The target was N(4)-acetylcytidine amidohydrolase from Pseudomonadota: MQPNEITFYQRFEADILAGRKTITIRDKSESHFKAGDILRVGRFEDNQYFCTIEVLSVSPITLDELTEQHAKQENMGLDKLKEVIKTIYPNEHESWIINFKLIG

The starting binder was a 116-residue nanobody (VHH): EVQLQASGGGLVQAGGSLRLSCAASRSFKYVFAMGWYRQAPGKQRELVASINEDGHTYYPDSVKGRFAISRDNAENTVYLQMNSLKPEDTAVYYCNTGFGDVAQFWGQGTQVTVSS

Folding the sequences together gives this model.
Amino acid sequence: MQPNEITFYQRFEADILAGRKTITIRDKSESHFKAGDILRVGRFEDNQYFCTIEVLSVSPITLDELTEQHAKQENMGLDKLKEVIKTIYPNEHESWIINFKLIG
Amino acid sequence: EVQLQASGGGLVQAGGSLRLSCAASRSFKYVFAMGWYRQAPGKQRELVASINEDGHTYYPDSVKGRFAISRDNAENTVYLQMNSLKPEDTAVYYCNTGFGDVAQFWGQGTQVTVSS
């Protein structure tokens, strides 16, 4: 992937475009973004650009620090969100919260 | 960390068929979509197939009607059936997936070579 690109599942496109989704939870491979970065956003399913976002912040977060508000942004319950992350990363793992806003 | 391994590539004559497999080291339980990409020498990696959790598929025009993607969640495996292969399909083929909203995982690819 290009350094100024990020991908979401199509199911989140409407939420992002409406401003309902303003965070994403990523692993260390995508923790390099910084506030002020301008990212082209594509759909995972067909790799098509659909919007541009500006990164507002990137912060580490542990599984125990996740909240119901984070889980709502992922369209799932908090217990389910934690299970998803543990399924992907069964060992101790630190996640990153990227806050962003839509700019085009 | 999830690891993806594509296999099933090889040398085939034009008009032939191959079936690629991609196995994951972890469960597909929370995988909402899977994709196959290919990269030929000197070209950018391009999407050739995807399938979502509802079974809806996407193919670019270059392979539509010739390639078919399927997934087996019980076996944590995704397949790419490639028919009517052409020399321009020669590439390294990769599978990928994303979890949550979220991260793409890539593994080692498998070489497909289509001779004229």
């Amino acid at each position: 992937m290009q350094p100024n690109e990020i991908t979401f599942y199509q199911r989140f496109e409407a939420d992002i475009l409406a401003g309902r989704k303003t965070i994403t939870i990523r692993d260390k491979s995508e923790s390099h973004f910084k506030a002020g970065d301008i990212l082209r956003v594509g759909r995972f399913e067909d790799n098509q650009y659909f919007c541009t976002i500006e990164v507002l912040s990137v912060s580490p977060i542990t599984l125990d620090e996740l909240t119901e508000q984070h889980a709502k942004q992922e369209n799932m319950g908090l217990d389910k969100l934690k299970e998803v992350i543990k399924t992907i990363y069964p060992n101790e793992h630190e996640s990153w919260i990227i806050n962003f806003k839509l700019i085009g | 960390e999830v690891q993806l391994q594509a296999s099933g590539g090889g040398l085939v004559q034009a008009g032939g068929s191959l079936r690629l497999s991609c196995a994951a080291s972890r469960s597909f339980k929370y995988v909402f979509a899977m994709g196959w990409y290919r990269q030929a020498p000197g070209k950018q990696r391009e999407l050739v197939a995807s399938i979502n959790e509802d079974g809806h598929t996407y193919y670019p025009d270059s392979v539509k009607g010739r390639f078919a993607i399927s997934r087996d969640n019980a076996e944590n495996t995704v397949y790419l059936q490639m028919n009517s292969l052409k020399p321009e399909d020669t590439a390294v083929y990769y599978c990928n997936t994303g979890f949550g909203d979220v991260a793409q995982f890539w593994g080692q690819g498998t070489q497909v070579t289509v001779s004229s």

In the starting model, the nanobody covered an aromatic patch at target Tyr9 and Phe44, an acidic loop at Glu45 and Asp46, the basic Arg11, and a helix face running from Lys80 to Ile88. All structures and binding effects described here came from computation, and none was measured. Each variant was compared with its parent, the best design at that point. Residues are numbered sequentially along each chain, without an antibody numbering scheme.

## Ser50Ala

As far as binding the target went, Ser50Ala was predicted to be detrimental. In the parent, this CDR2 serine lay against target Glu45 and hydrogen-bonded to its backbone. Alanine lacks the hydroxyl for that bond, which may explain the loss, although the variant could not be placed reliably on the target.

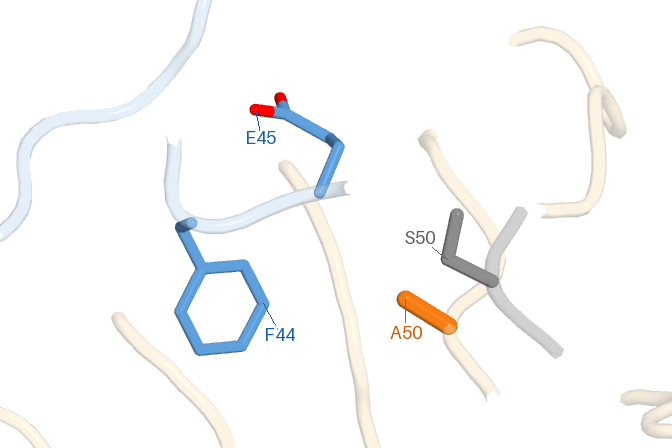
Ser50Ala, with the old side chain in gray, the new one in orange, and target Phe44 and Glu45 in blue. These views use one predicted model apiece and draw its polar contacts as dashes; the discussion ignores those that don't recur across predictions.

## Glu53Phe

The Glu53Phe variant of the binder lost predicted affinity. Glu53, in CDR2, had formed a salt bridge with target Arg11, and an uncharged phenyl ring cannot supply that pairing. The missing charge or the added bulk may have been responsible, but the modelled complex was too uncertain to show where the ring went.

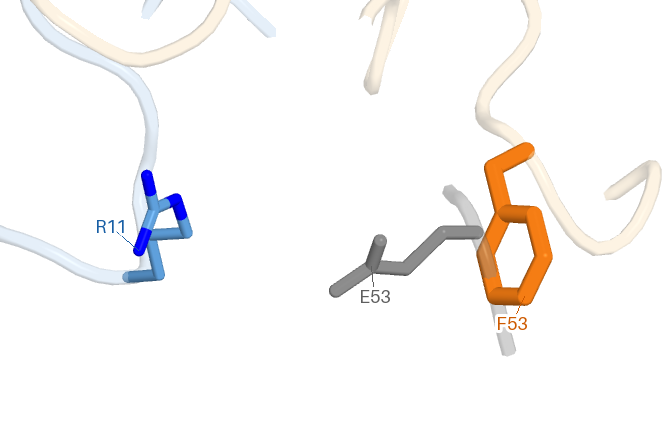
Glu53Phe beside target Arg11.

## Ser50Gly

As a result of Ser50Gly, computed affinity decreased. Glycine removed the side chain that had touched target Glu45 and bonded to its backbone, and no dependable binding arrangement emerged. Since alanine and glycine are both small and both fared worse, the likeliest reading was that the serine hydroxyl itself mattered.

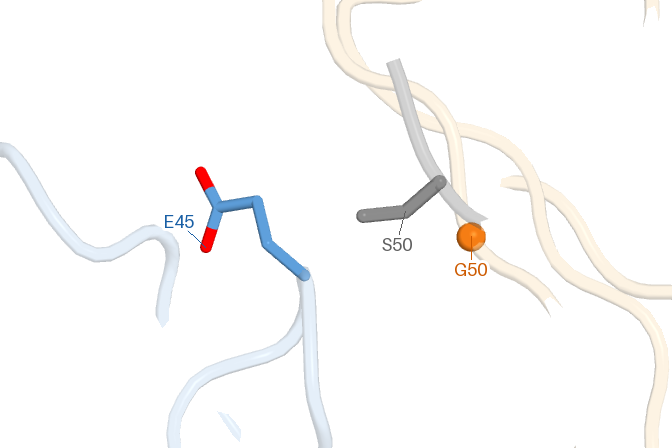
Ser50Gly beside target Glu45.

## Ala103Leu

Ala103Leu on the target was a probable impairment, according to the prediction. The CDR3 alanine had only grazed target Asp27 and Glu30. A larger hydrophobic side chain may have been hard to accommodate beside these acidic residues, but there was no trustworthy placement of the variant to confirm this. The starting design remained the parent.

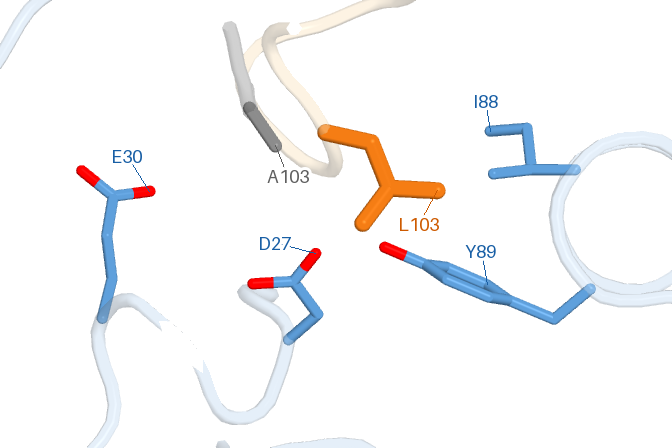
Ala103Leu laid onto the parent's pose, with target Asp27, Glu30, Ile88 and Tyr89.

## Val102Ile

Val102Ile could be thought of as a predicted upgrade to binding. Valine at this CDR3 position had made only glancing contact with target Thr7, Tyr9 and Arg26. Isoleucine instead nestled against target Ile25, Ile85 and Ile88, and its backbone hydrogen-bonded to that of target Asp27. The change of partners suggested that the loop had settled differently, letting the longer side chain reach a hydrophobic cluster.

Elsewhere, binder Arg26 gained a hydrogen bond to the backbone of target Thr87, while binder Asp101 stopped packing against target Thr24. The replacement was carried forward.

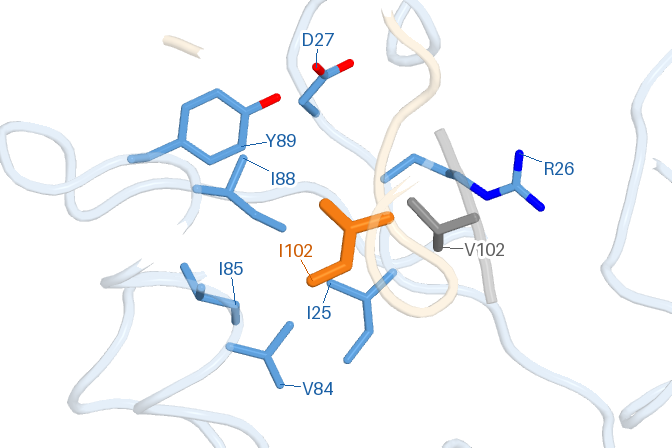
Val102Ile among target Ile25, Asp27, Ile85, Ile88 and their neighbors.

## Arg26Lys

For binding the target, Arg26Lys was modelled as neutral. The binder's CDR1 arginine had rested on target Pro90 and bonded to the backbone of Thr87, whereas the shorter lysine merely brushed Thr87. Binder Ala103 picked up contact with target Tyr89. Either the arginine contacts were worth little or their loss was offset. The parent kept Arg26.

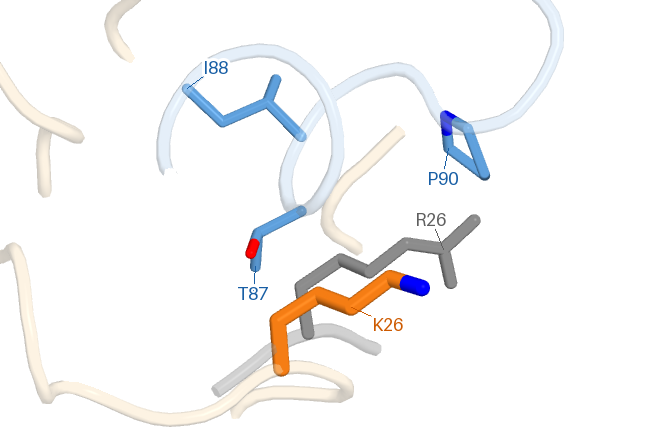
Binder Arg26Lys near target Thr87, Ile88 and Pro90.

## Gln104Phe

The Gln104Phe variant gained predicted affinity. The CDR3 glutamine had hydrogen-bonded to target Thr7 and touched Phe44. Phenylalanine gave up the bond and lay against both Tyr9 and Phe44, so a ring appeared to suit this aromatic patch better than an amide. The gain came even though binder Asp101 lost its salt bridge to target Arg26 and its packing with Phe8 and Glu74. Phe104 joined Ile102 in the parent.

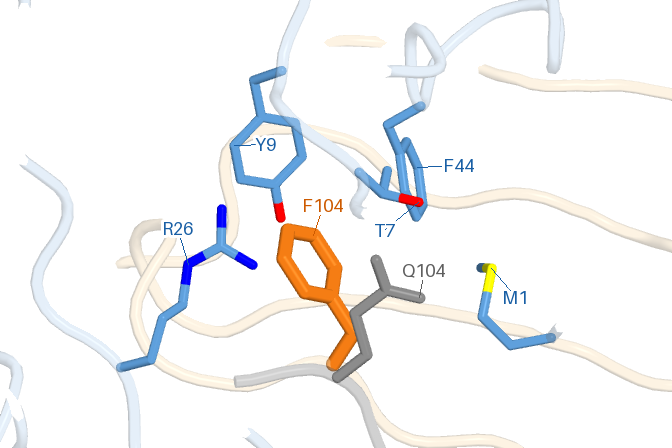
Gln104Phe with target Met1, Thr7, Tyr9, Arg26 and Phe44.

## Asn52Ile

As a result of Asn52Ile, predicted affinity fell sharply. The CDR2 asparagine had no consistent contact with the target, while isoleucine pressed against target Glu45. Binder Ala33 lost its own contact with Glu45, binder Glu53 lost its salt bridge to target Arg11, and binder Arg26 lost its bond to target Thr87. A branched hydrophobic group beside the acidic loop may have disturbed its neighbors, and some added CDR3 packing did not compensate.

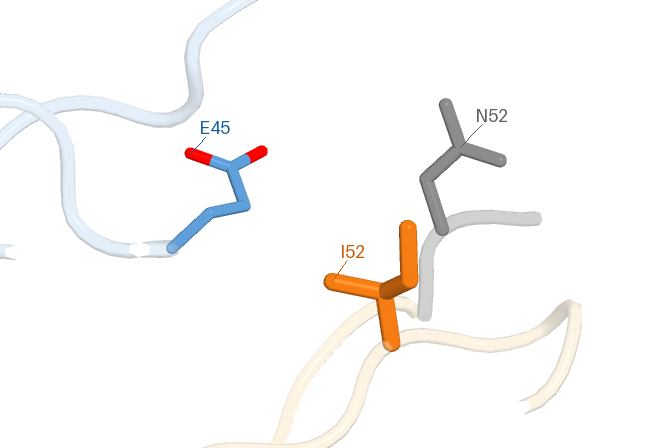
Asn52Ile beside target Glu45.

## Phe32Glu

Phe32Glu on the target was computed to be a probable wash. The CDR1 phenylalanine had leaned on target Tyr9 and Arg11. Glutamate kept those contacts and added a salt bridge to Arg11. New packing appeared elsewhere, but binder Lys29 lost its salt bridge to target Glu83, and binder Tyr30 lost its hydrogen bond to the same residue. Gains and losses plausibly cancelled, and the parent was unchanged.

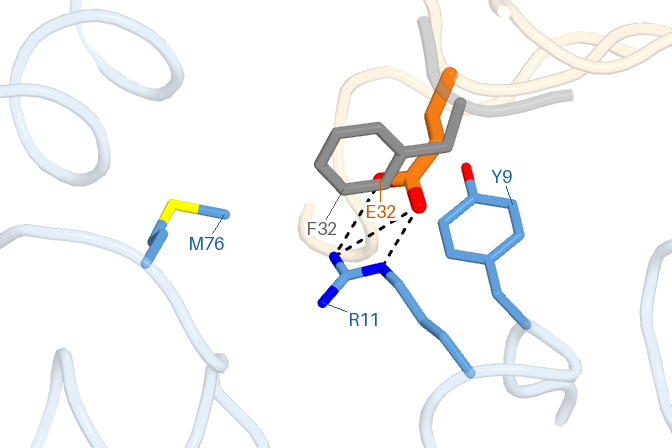
Phe32Glu with target Tyr9, Arg11 and Met76.

## Phe32Asn

Phe32Asn amounted to a downgrade to modelled binding. Asparagine retained the phenylalanine's contact with target Tyr9 but no longer reached Arg11. Binder Glu53 also lost its salt bridge to Arg11, and binder Ile102 came away from target Ile25. With neither the broad surface of phenylalanine nor the charge of glutamate, asparagine seemed poorly equipped to engage the arginine.

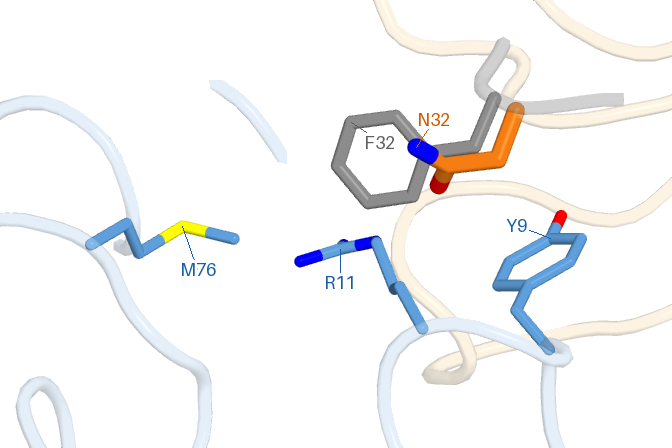
Phe32Asn with target Tyr9, Arg11 and Met76.

## Met34Ala

As far as binding the target went, Met34Ala was predicted to be beneficial. Both methionine and alanine at this CDR1 position scarcely touched target Phe44, so the local contacts did not explain the result. Binder Asp101 regained its salt bridge to target Arg26 and its packing with Glu74. Meanwhile, binder Arg26 lost its bond to target Thr87, and binder Ala33 left target Glu45. The smaller side chain may have acted indirectly by letting the loops shift. Ala34 was kept in the new parent.

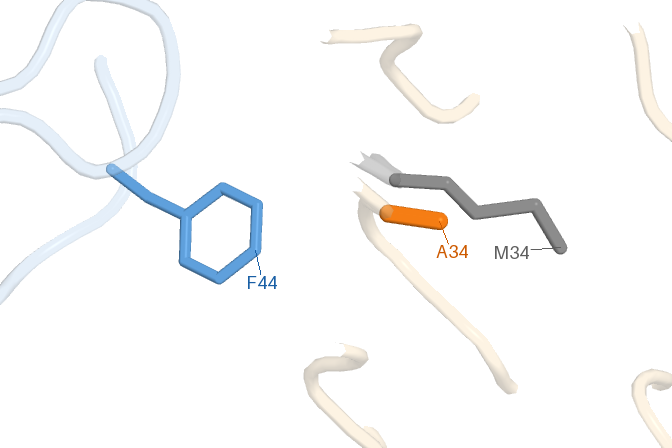
Met34Ala beside target Phe44.

## Gly98Leu

The Gly98Leu variant was predicted to lose affinity. The backbone of this CDR3 glycine had hydrogen-bonded to target Tyr9. Leucine packed against Tyr9 and Phe44, but that bond disappeared, as did the backbone bond from binder Gly100 to Tyr9 and the salt bridge from binder Asp101 to target Lys21. New hydrogen bonds from binder Phe32 and Tyr37 did not make up the difference. A bulky side chain here probably altered how the loop met Tyr9.

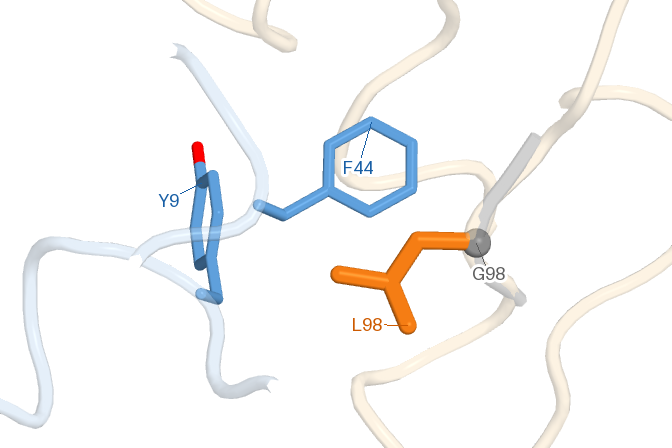
Gly98Leu with target Tyr9 and Phe44.

## Tyr30Pro

As a result of Tyr30Pro, expected affinity decreased greatly. The CDR1 tyrosine had lain along the target helix, touching Lys80, Glu83, Val84 and Thr87 and hydrogen-bonding to Glu83. The variant yielded no reliable complex. Proline cannot span that surface and also restricts the backbone, so lost contacts and a distorted loop may both have contributed.

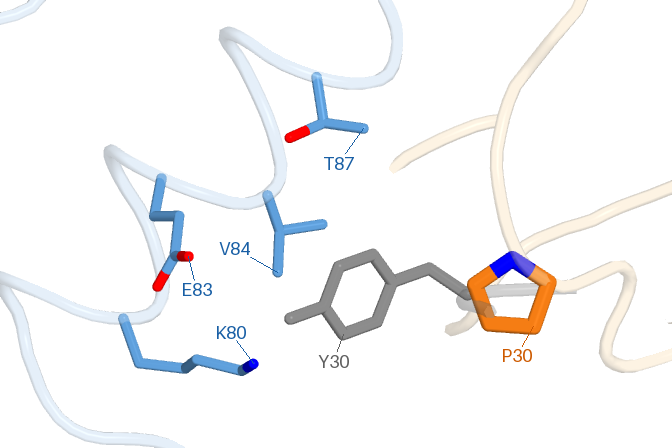
Tyr30Pro with target Lys80, Glu83, Val84 and Thr87.

## Phe32Glu with Ala34

Phe32Glu, now made in the parent carrying Ala34, was predicted to be a probable improvement on the target. Phenylalanine had contacted target Tyr9, Arg11 and Met76. Glutamate stayed against Tyr9 and formed a salt bridge with Arg11, while binder Glu53 lost its own. The polar links from binder Lys29 and Tyr30 to target Glu83 were again lost.

This time, binder Glu1 gained a salt bridge to target Lys28, and binder Phe99 and Asp101 gained packing with target Thr87 and Tyr9, respectively. Only Met34Ala separated this parent from the one in which the replacement had been neutral, suggesting that its value depended on position 34. Glu32 was carried forward.

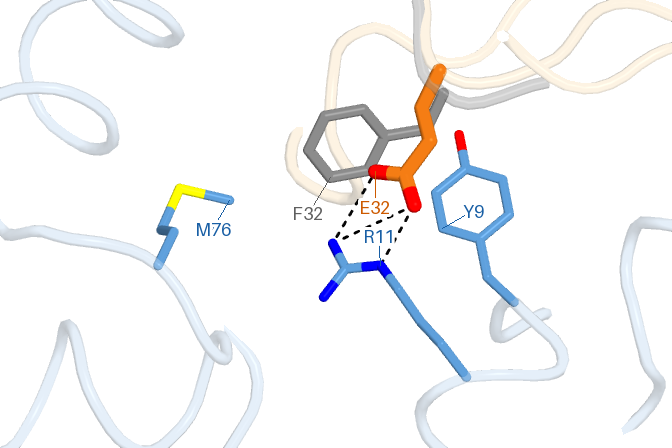
Phe32Glu shown with target Tyr9, Arg11 and Met76.

## Tyr58Leu

Tyr58Leu could be thought of as a large downgrade to predicted binding. The CDR2 tyrosine had rested against target Glu45 and Asp46, whereas leucine made no lasting contact. Binder Leu47 also lost touch with target Asn47, and binder Phe99 and Ile102 lost target Thr87 and Val84, respectively. The long, flat ring may have braced the binder against the acidic loop in a way that leucine could not.

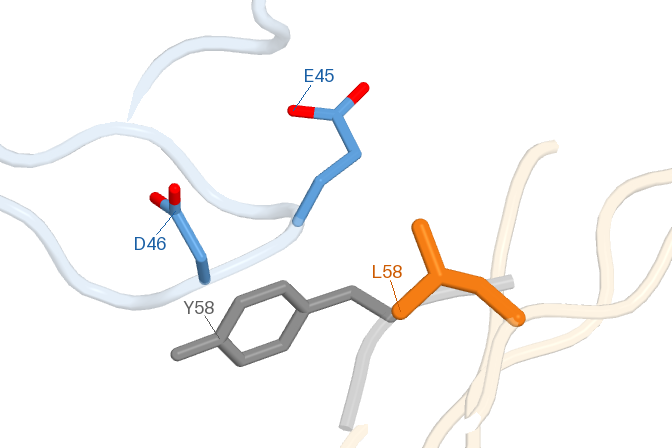
Tyr58Leu with target Glu45 and Asp46.

## Gly98Ile

For binding the target, Gly98Ile was computed to be strongly detrimental. Like leucine, isoleucine exchanged the glycine's backbone bond to target Tyr9 for packing against Tyr9 and Phe44. Binder Tyr30 lost contact with target Lys80 and Glu83 while gaining Ile88, and binder Glu1 traded its salt bridge with target Lys28 for a backbone bond to Glu94. Together, the two replacements suggested that bulk at position 98 unsettled the wider interface.

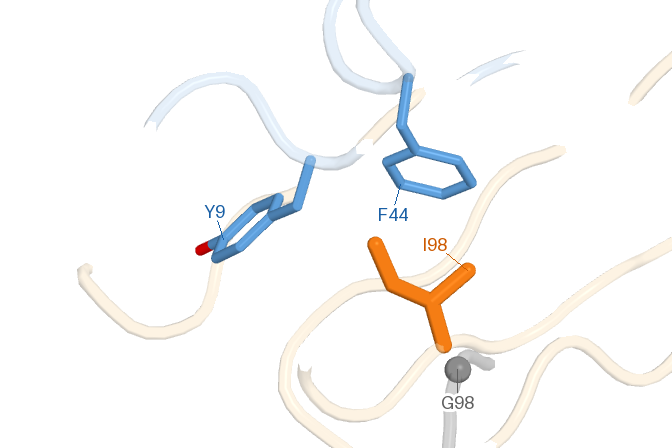
Gly98Ile with target Tyr9 and Phe44.

## The resulting design

The best design overall combined Phe32Glu, Met34Ala, Val102Ile and Gln104Phe. It was predicted to bind far better than the starting nanobody, and its interface was modelled with confidence.

Its sequence was: EVQLQASGGGLVQAGGSLRLSCAASRSFKYVEAAGWYRQAPGKQRELVASINEDGHTYYPDSVKGRFAISRDNAENTVYLQMNSLKPEDTAVYYCNTGFGDIAFFWGQGTQVTVSS

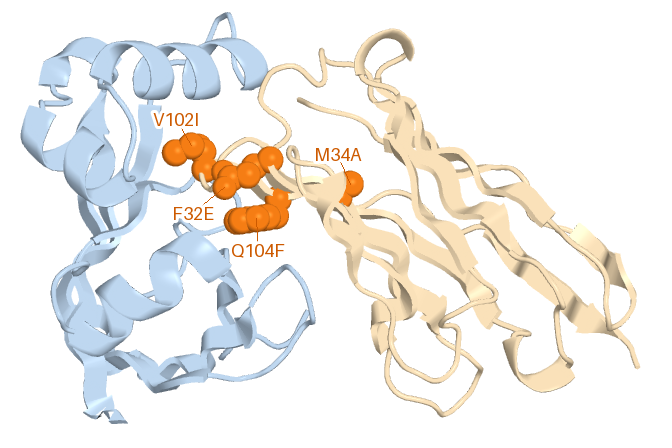
The whole final complex, with the target in pale blue, the binder in pale orange, and side chains that differ from the start as orange spheres.

## What the target wanted

The predictions favored hydrophobic CDR3 side chains matched to their surroundings: isoleucine at binder position 102 for target Ile25, Ile85 and Ile88, and phenylalanine at 104 for target Tyr9 and Phe44. In CDR1 they favored a small alanine at 34 and, alongside it, glutamate at 32 to pair with target Arg11.

They also favored keeping binder Tyr30 along the target helix, Tyr58 against the acidic loop, the Ser50 hydroxyl at the backbone of target Glu45, and glycine at 98, where the main chain approached target Tyr9. Binder position 26 tolerated either arginine or lysine.

The replacements to avoid, by these predictions, were bulky hydrophobic residues at binder positions 52, 53, 98 and 103, asparagine at 32, proline at 30, leucine at 58, and removal of the hydroxyl at 50. Added packing was not enough in itself, particularly where it cost the binder its backbone hydrogen bonding to target Tyr9 or left target Arg11 without an acidic partner.